Q: The target is a bleomycin resistance family protein: MSSTTTVKGIDAKVECIIPILNVKSLAASMDYYVNVLGFRVEWDWGDPPDVGSVERDGYSIMLVEGEQGHAGTWLWMGVEDGDRYYEEYKASGARIHEHPVNYPWAYEFRVEDLDGHVIRIGSGPKDNESHDH

The starting minibinder is: GKALKSLRRMVRQAKGMRRTEAGKEFYELLKYVLSKVEKNGGYSEEKIQEIVDIIDDFVKNNPAAVRSLKMVRALEKQLEKLL

Backbone model:
């Protein structure tokens, strides 16, 4: 059971870390994250909406039009079953960069969203298979 | 007017934020503000727009807005000065 940890005299915990990804079109990006990557809409805002949040299993990603955030951000998404995510994303039409690779530290593949953000999707390494590199 | 339509839209959008305690409190705050504006005072379009702008800035510029009760309660204090 983990307890709150202080860092260099700060006796207060971090309560969340939320990536903010710049996107050209909120509507298109929300559709991609929901219908291709299996997230759900957490909220959107504006008229027409130009900022919003998607969520899966309690983890949020904020998507923003305009100047907040940066293009080409990389995220790690740790998952229980990399094969199931790979097959799901193949079937849904995700922009998969390469086949899964079984590194000594992780079994992973990568997807790209509509704006060039990269999500490295990984699970534990497969002990009964050869490792690449 | 236009400002009031914006406030009504904001209440609708905040309804989707209710998965967290802070989001629920934010939604209830916006409903309260709308109720005040609609029922208990003759608020000018300019005054309603000022309220709308504060709420818009709160959400747009604060990625943790609906995850922090402290931030939602700070917004409440700011808005009460205008109501």
């Amino acid at each position: 059971m983990s307890s709150t940890t202080t860092v260099k005299g700060i006796d207060a915990k971090v309560e969340c870390i939320i990536p903010i990804l710049n996107v050209k079109s909120l509507a298109a990006s929300m559709d991609y994250y929901v219908n291709v990557l299996g997230f759900r809409v957490e909220w959107d805002w504006g008229d027409p909406p130009d900022v919003g949040s998607v969520e899966r299993d309690g983890y949020s990603i904020m998507l923003v039009e305009g100047e907040q955030g940066h293009a080409g951000t990389w995220l790690w998404m740790g998952v229980e079953d990399g094969d199931r995510y790979y097959e799901e994303y193949k079937a849904s039409g995700a922009r998969i960069h390469e086949h899964p690779v079984n590194y000594p530290w992780a079994y992973e593949f990568r997807v790209e969203d509509l704006d060039g953000h990269v999500i490295r999707i990984g699970s534990g390494p497969k002990d009964n298979e050869s490792h690449d590199h | 007017g236009k400002a009031l339509k914006s406030l009504r839209r904001m209440v609708r959008q905040a309804k989707g934020m209710r998965r967290t305690e802070a989001g629920k409190e934010f939604y209830e705050l916006l409903k309260y503000v709308l109720s005040k504006v609609e029922k208990n005072g003759g608020y000018s379009e300019e005054k309603i727009q000022e309220i709308v702008d504060i709420i818009d800035d709160f959400v747009k510029n604060n990625p943790a807005a609906v995850r922090s009760l402290k931030m939602v309660r700070a917004l409440e204090k700011q808005l009460e000065k205008l109501l």

A: All structures and binding effects here are computed estimates that only experiments could confirm.

Q: After E50K, how well does the binder bind?

A: Probably about as well as before. Neither Glu50 nor Lys50, in binder helix 3, keeps contact with the target, which may be why reversing the charge matters little. The starting design remains the current lead.

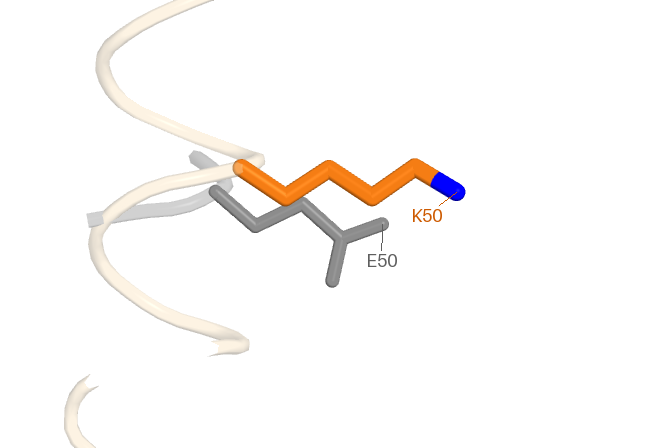
E50K, with the old side chain gray and the new one orange; target residues, otherwise blue, are too distant to appear. Each close-up shows one of several predicted models, with close polar atoms joined by dashes; some don't hold up in repeat predictions, and the text doesn't count them.

Q: Is binding worse or better with R19F?

A: Neither, by prediction, so it is not kept. In binder helix 1, Arg19 forms a salt bridge with target Glu55 but lies against the like-charged target Arg40. Phenylalanine rests on target Glu42 instead, and binder Pro63 loses target Ile20. Removing an attraction and a repulsion together may even out.

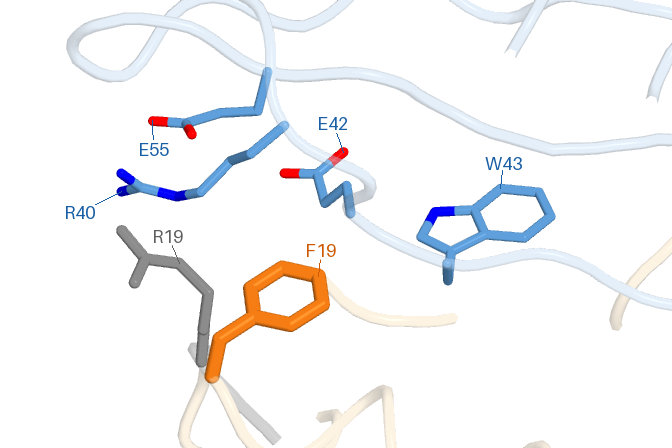
R19F with target Arg40, Glu42, Trp43 and Glu55.

Q: Tell me what D56T and K70T together do to affinity.

A: They greatly raise predicted affinity, and this becomes the current lead. In binder helix 3, Asp56 hydrogen-bonds to target Trp45, while Thr56 makes a backbone hydrogen bond to it. In helix 5, Lys70 has no lasting partner, whereas Thr70 makes side-chain and backbone hydrogen bonds with target Glu15. Binder Gln13 also gains a hydrogen bond to target Asp44. This round cannot divide the credit.

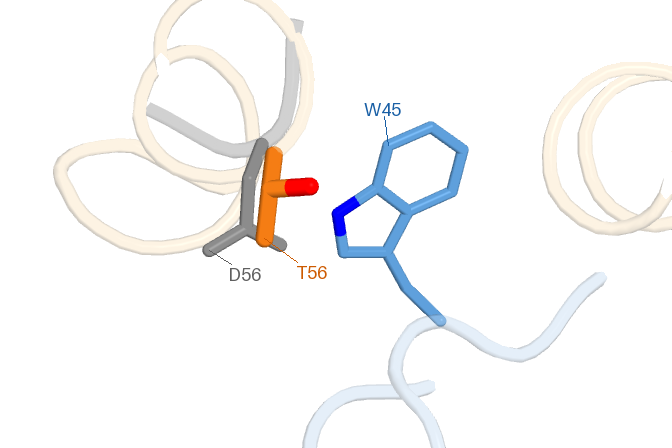
D56T beside target Trp45.

Q: What happens to affinity when F26D and I55M are introduced?

A: Predicted affinity falls sharply, so both are dropped. Binder Phe26, in helix 2, and Ile55, in helix 3, both lie against target Trp45. The variant cannot be placed reliably, so its contacts are unknown, but either mutation might disturb the ring's nonpolar surroundings.

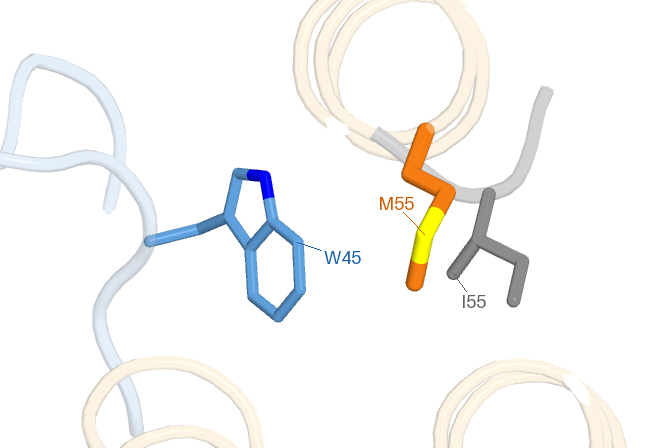
I55M beside target Trp45.

Q: Does the F26I variant bind more tightly or more loosely than the current lead?

A: Much more loosely, by prediction, and no dependable bound structure emerges. Isoleucine is still hydrophobic, so target Trp45 seems to need the size or flat face of the binder's phenylalanine, which stays.

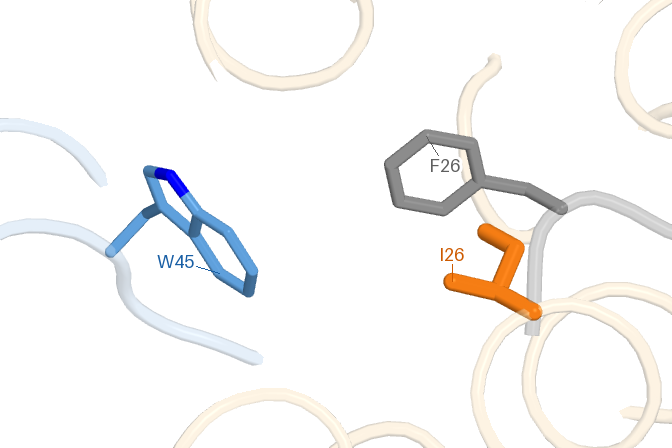
F26I beside target Trp45.

Q: How well does it bind after M10Q and L30V?

A: Probably far less well, and neither is kept. Binder Met10, in helix 1, presses against target Trp45, which binder Leu30, in helix 2, only grazes. The new binding arrangement is uncertain. Either glutamine's polarity or valine's shorter reach could be responsible.

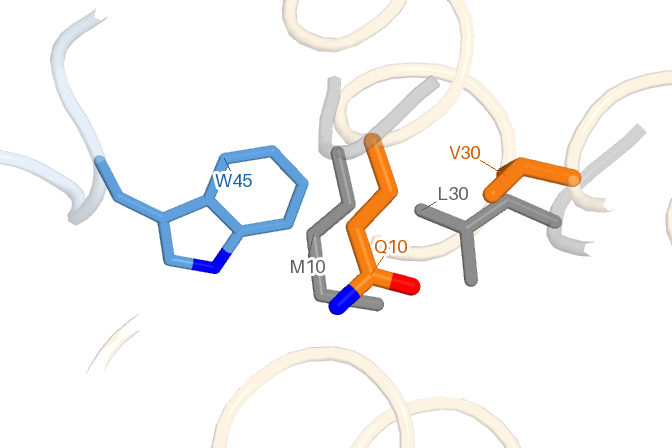
M10Q and L30V with target Trp45.

Q: Is binding worse or better with F26D alone?

A: Far worse in the prediction, even without I55M, and again the binder has no reliable placement. A small charged group is presumably a poor substitute for an aromatic ring against target Trp45. The binder keeps Phe26.

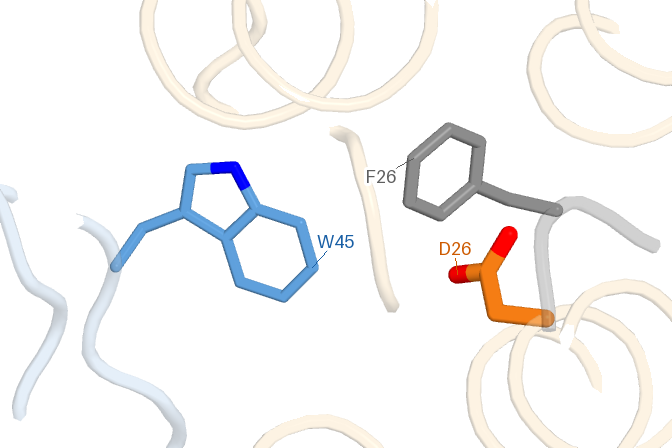
F26D beside target Trp45.

Q: Tell me what Q13N does to affinity.

A: It lowers predicted affinity greatly and is discarded. Gln13, in binder helix 1, lies against target Asp44 and Trp45, hydrogen-bonding to Asp44 and the target's Gly46 backbone. Asparagine has the same amide but is one carbon shorter, so it may not reach, though there is no trustworthy complex to show this.

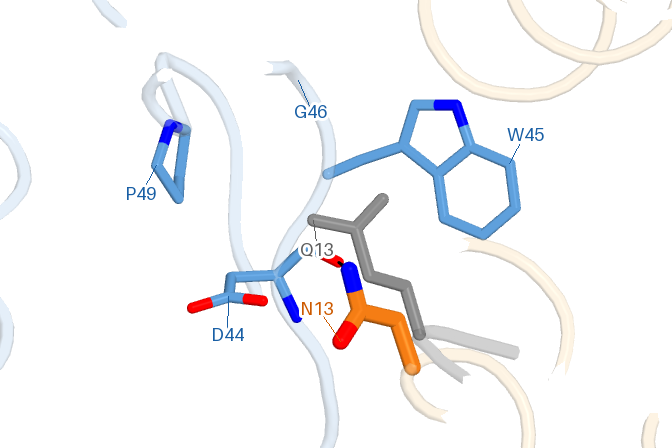
Q13N with target Asp44, Trp45, Gly46 and Pro49.

Q: What happens to affinity with N61D?

A: Computed affinity rises, and the mutation joins the current lead. In binder helix 3, Asn61 has a backbone hydrogen bond with target Gln68, which binder Asp61 merely brushes. These contacts do not explain the gain.

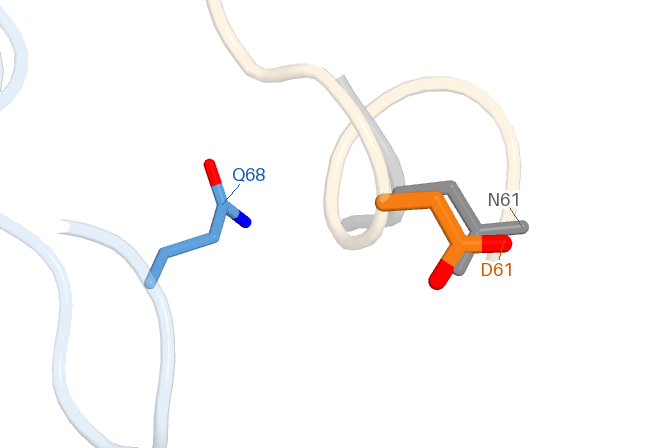
N61D beside target Gln68.

Q: With M17F and A64L, is binding tighter or looser?

A: It is predicted to be much looser, so both are dropped. In binder helix 1, Phe17 touches target Trp43 and Trp45, as methionine does. In helix 4, Leu64 keeps alanine's contact with target Met62 and adds target Ile18. However, binder Val59 loses target Trp43, and binder Lys60 loses its backbone hydrogen bond with target Gln68. Extra bulk at either site may displace neighbours.

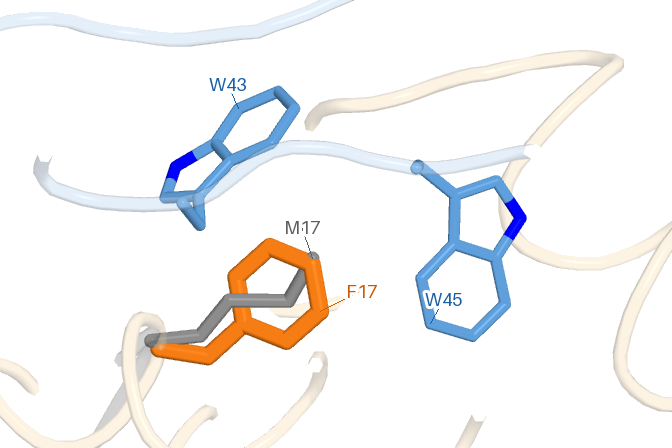
M17F with target Trp43 and Trp45.

Q: After R19K and N62L, how well does it bind?

A: Probably about as well, and the current lead stands. Binder Lys19 stays near target Arg40 but lacks arginine's current contacts with target Glu42 and Glu55. In a binder loop, Leu62 loses asparagine's faint touch on target Gln68. Elsewhere, binder Arg9 gains a salt bridge to target Asp47 while binder Arg67 loses one to target Glu42, so the changes may offset.

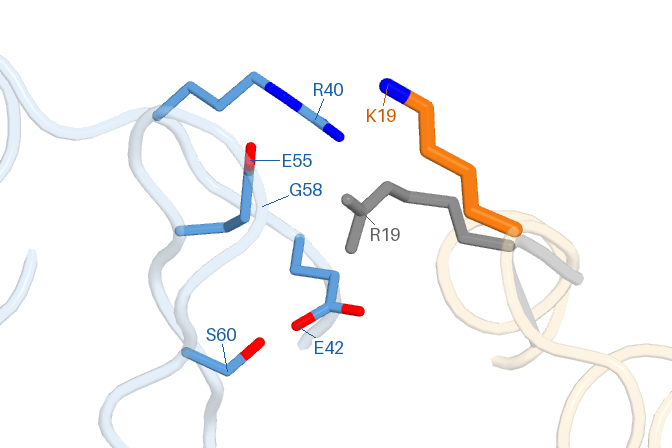
R19K with target Arg40, Glu42, Glu55, Gly58 and Ser60.

Q: Is binding worse or better with T56D?

A: Better, as modelled, making this the current lead. The restored aspartate hydrogen-bonds to target Trp45 in place of threonine's backbone bond, and binder Leu30 and Lys60 now settle against that ring, although binder Arg67 loses its bridge to target Glu42. This suggests that K70T drives the earlier paired gain.

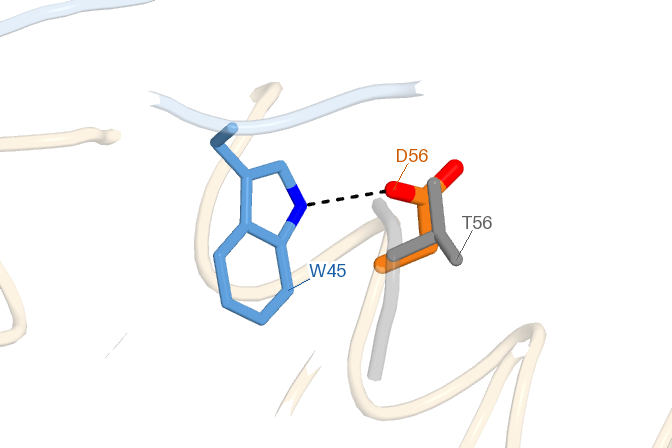
T56D beside target Trp45.

Q: Tell me what G1S does to affinity.

A: It leaves expected affinity about the same and is not kept. Neither glycine nor serine at the binder's N-terminus steadily engages the target.

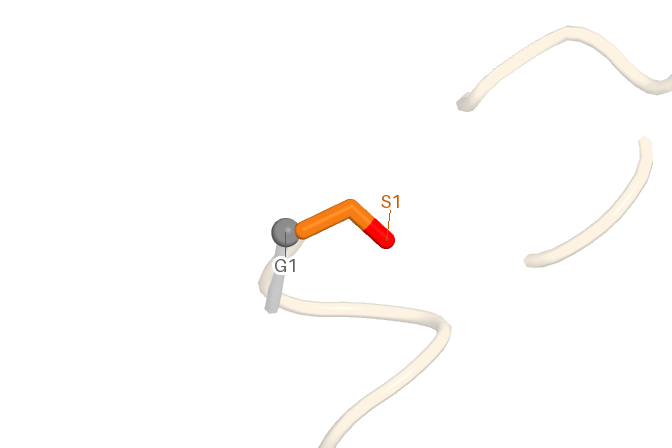
G1S, with no target residue near enough to draw.

Q: What happens to affinity when L30V is introduced alone?

A: Predicted affinity holds steady, although valine loses leucine's contact with target Trp45. That points to M10Q as the harmful half of the earlier pair, with the caveat that the current lead has since changed. The binder retains Leu30.

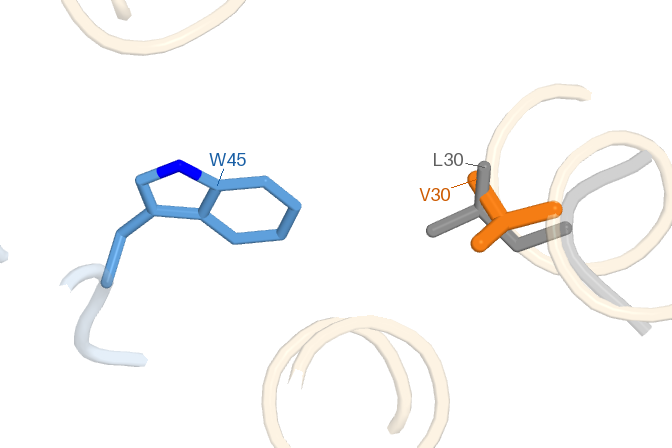
L30V with target Trp45.

Q: Does a variant with V59Y and T70H bind more tightly or more loosely?

A: Far more loosely, by computation, so it is set aside. In binder helix 3, Tyr59 keeps valine's contacts with target Trp43 and Trp45 and adds target Val51. Binder His70 loses threonine's hydrogen bonds with target Glu15, and binder Lys60 loses target Trp45 and a salt bridge to target Asp50. The lost bonds, crowding by tyrosine, or both could be at fault.

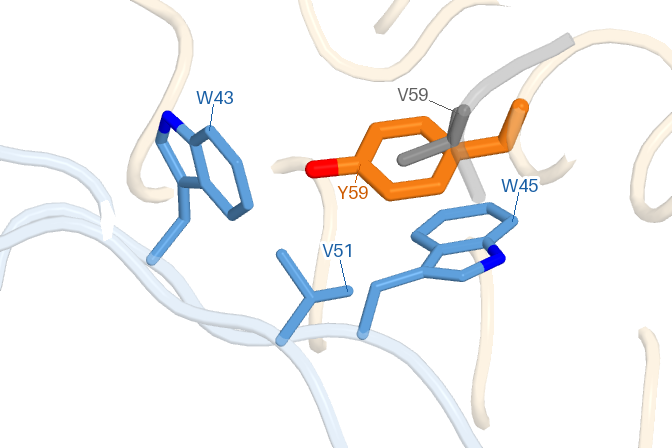
V59Y with target Trp43, Trp45 and Val51.

Q: How well does it bind after Q13I?

A: Probably far less well, so glutamine stays. Isoleucine still touches target Trp45, but its side chain cannot hydrogen-bond to target Asp44 or Gly46. Taken with Q13N, this suggests the position needs both polarity and reach.

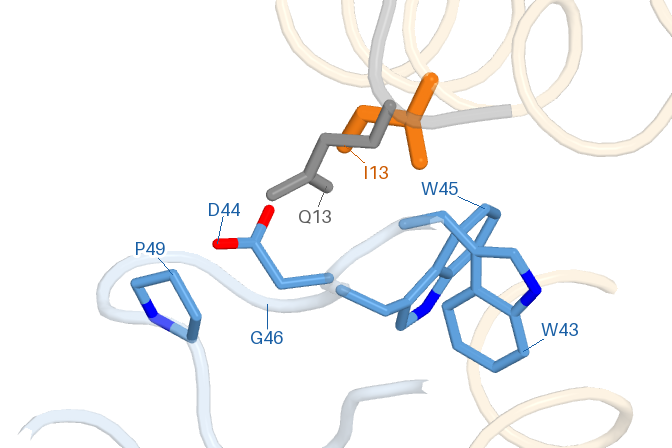
Q13I with target Trp43, Asp44, Trp45, Gly46 and Pro49.

Q: Is binding worse or better when Q13I comes with D56L?

A: It is predicted to be far worse than for the current lead, which stands. Binder Leu56 trades aspartate's hydrogen bond for packing and a backbone bond with target Trp45, while binder Ile13 again lacks glutamine's hydrogen bonds. Q13I is damaging alone, and leucine does not rescue it.

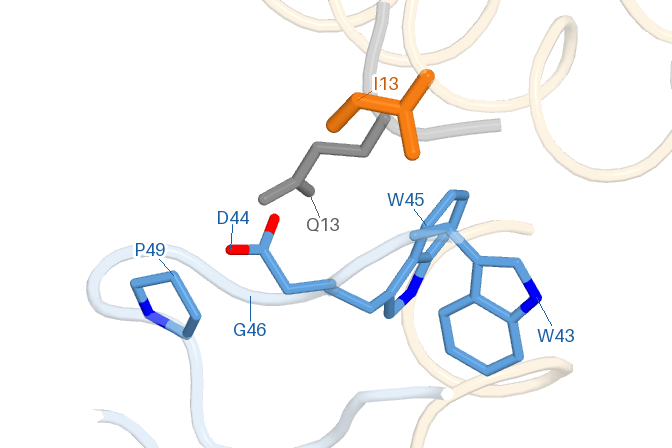
Q13I among target Trp43, Asp44, Trp45, Gly46 and Pro49.

Q: Which design is best overall?

A: The one carrying N61D and K70T, with Asp56 restored, which is predicted to bind far better than the start: GKALKSLRRMVRQAKGMRRTEAGKEFYELLKYVLSKVEKNGGYSEEKIQEIVDIIDDFVKDNPAAVRSLTMVRALEKQLEKLL

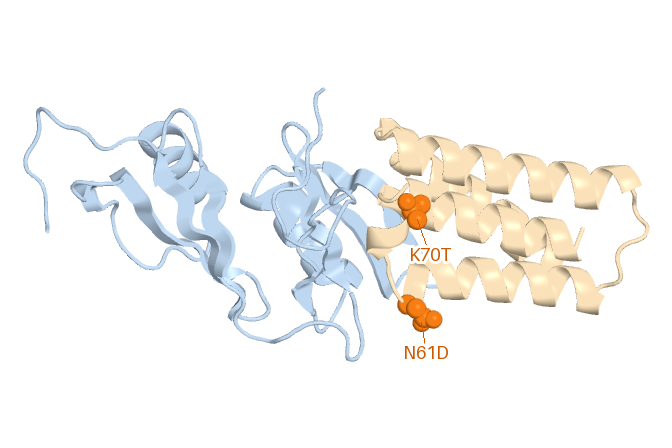
The final complex, with the target pale blue, the binder pale orange, and the N61D and K70T side chains as orange spheres.

Q: What does this target want from a binder?

A: The predictions favor a fitted hydrophobic surface around target Trp45 and neighbouring Trp43, supplied by binder Met10, Met17, Phe26, Ile55 and Val59. The evidence is clearest for an aromatic ring at position 26, with indirect support for methionine at 10.

Around that surface, they favor well-placed polar groups on the binder: glutamine at 13 to reach target Asp44 and Gly46, aspartate at 56 for target Trp45, and probably threonine at 70 for target Glu15. Aspartate at 61 also helps, for unclear reasons. Binder positions 1, 19, 30, 50 and 62 tolerate the substitutions tried.

The predictions argue against removing the ring of binder Phe26, or making Gln13 shorter or nonpolar. Added bulk at 17, 59 or 64 also calls for caution, although it is tested only in pairs: a side chain can touch more of the target while the design as a whole fares worse.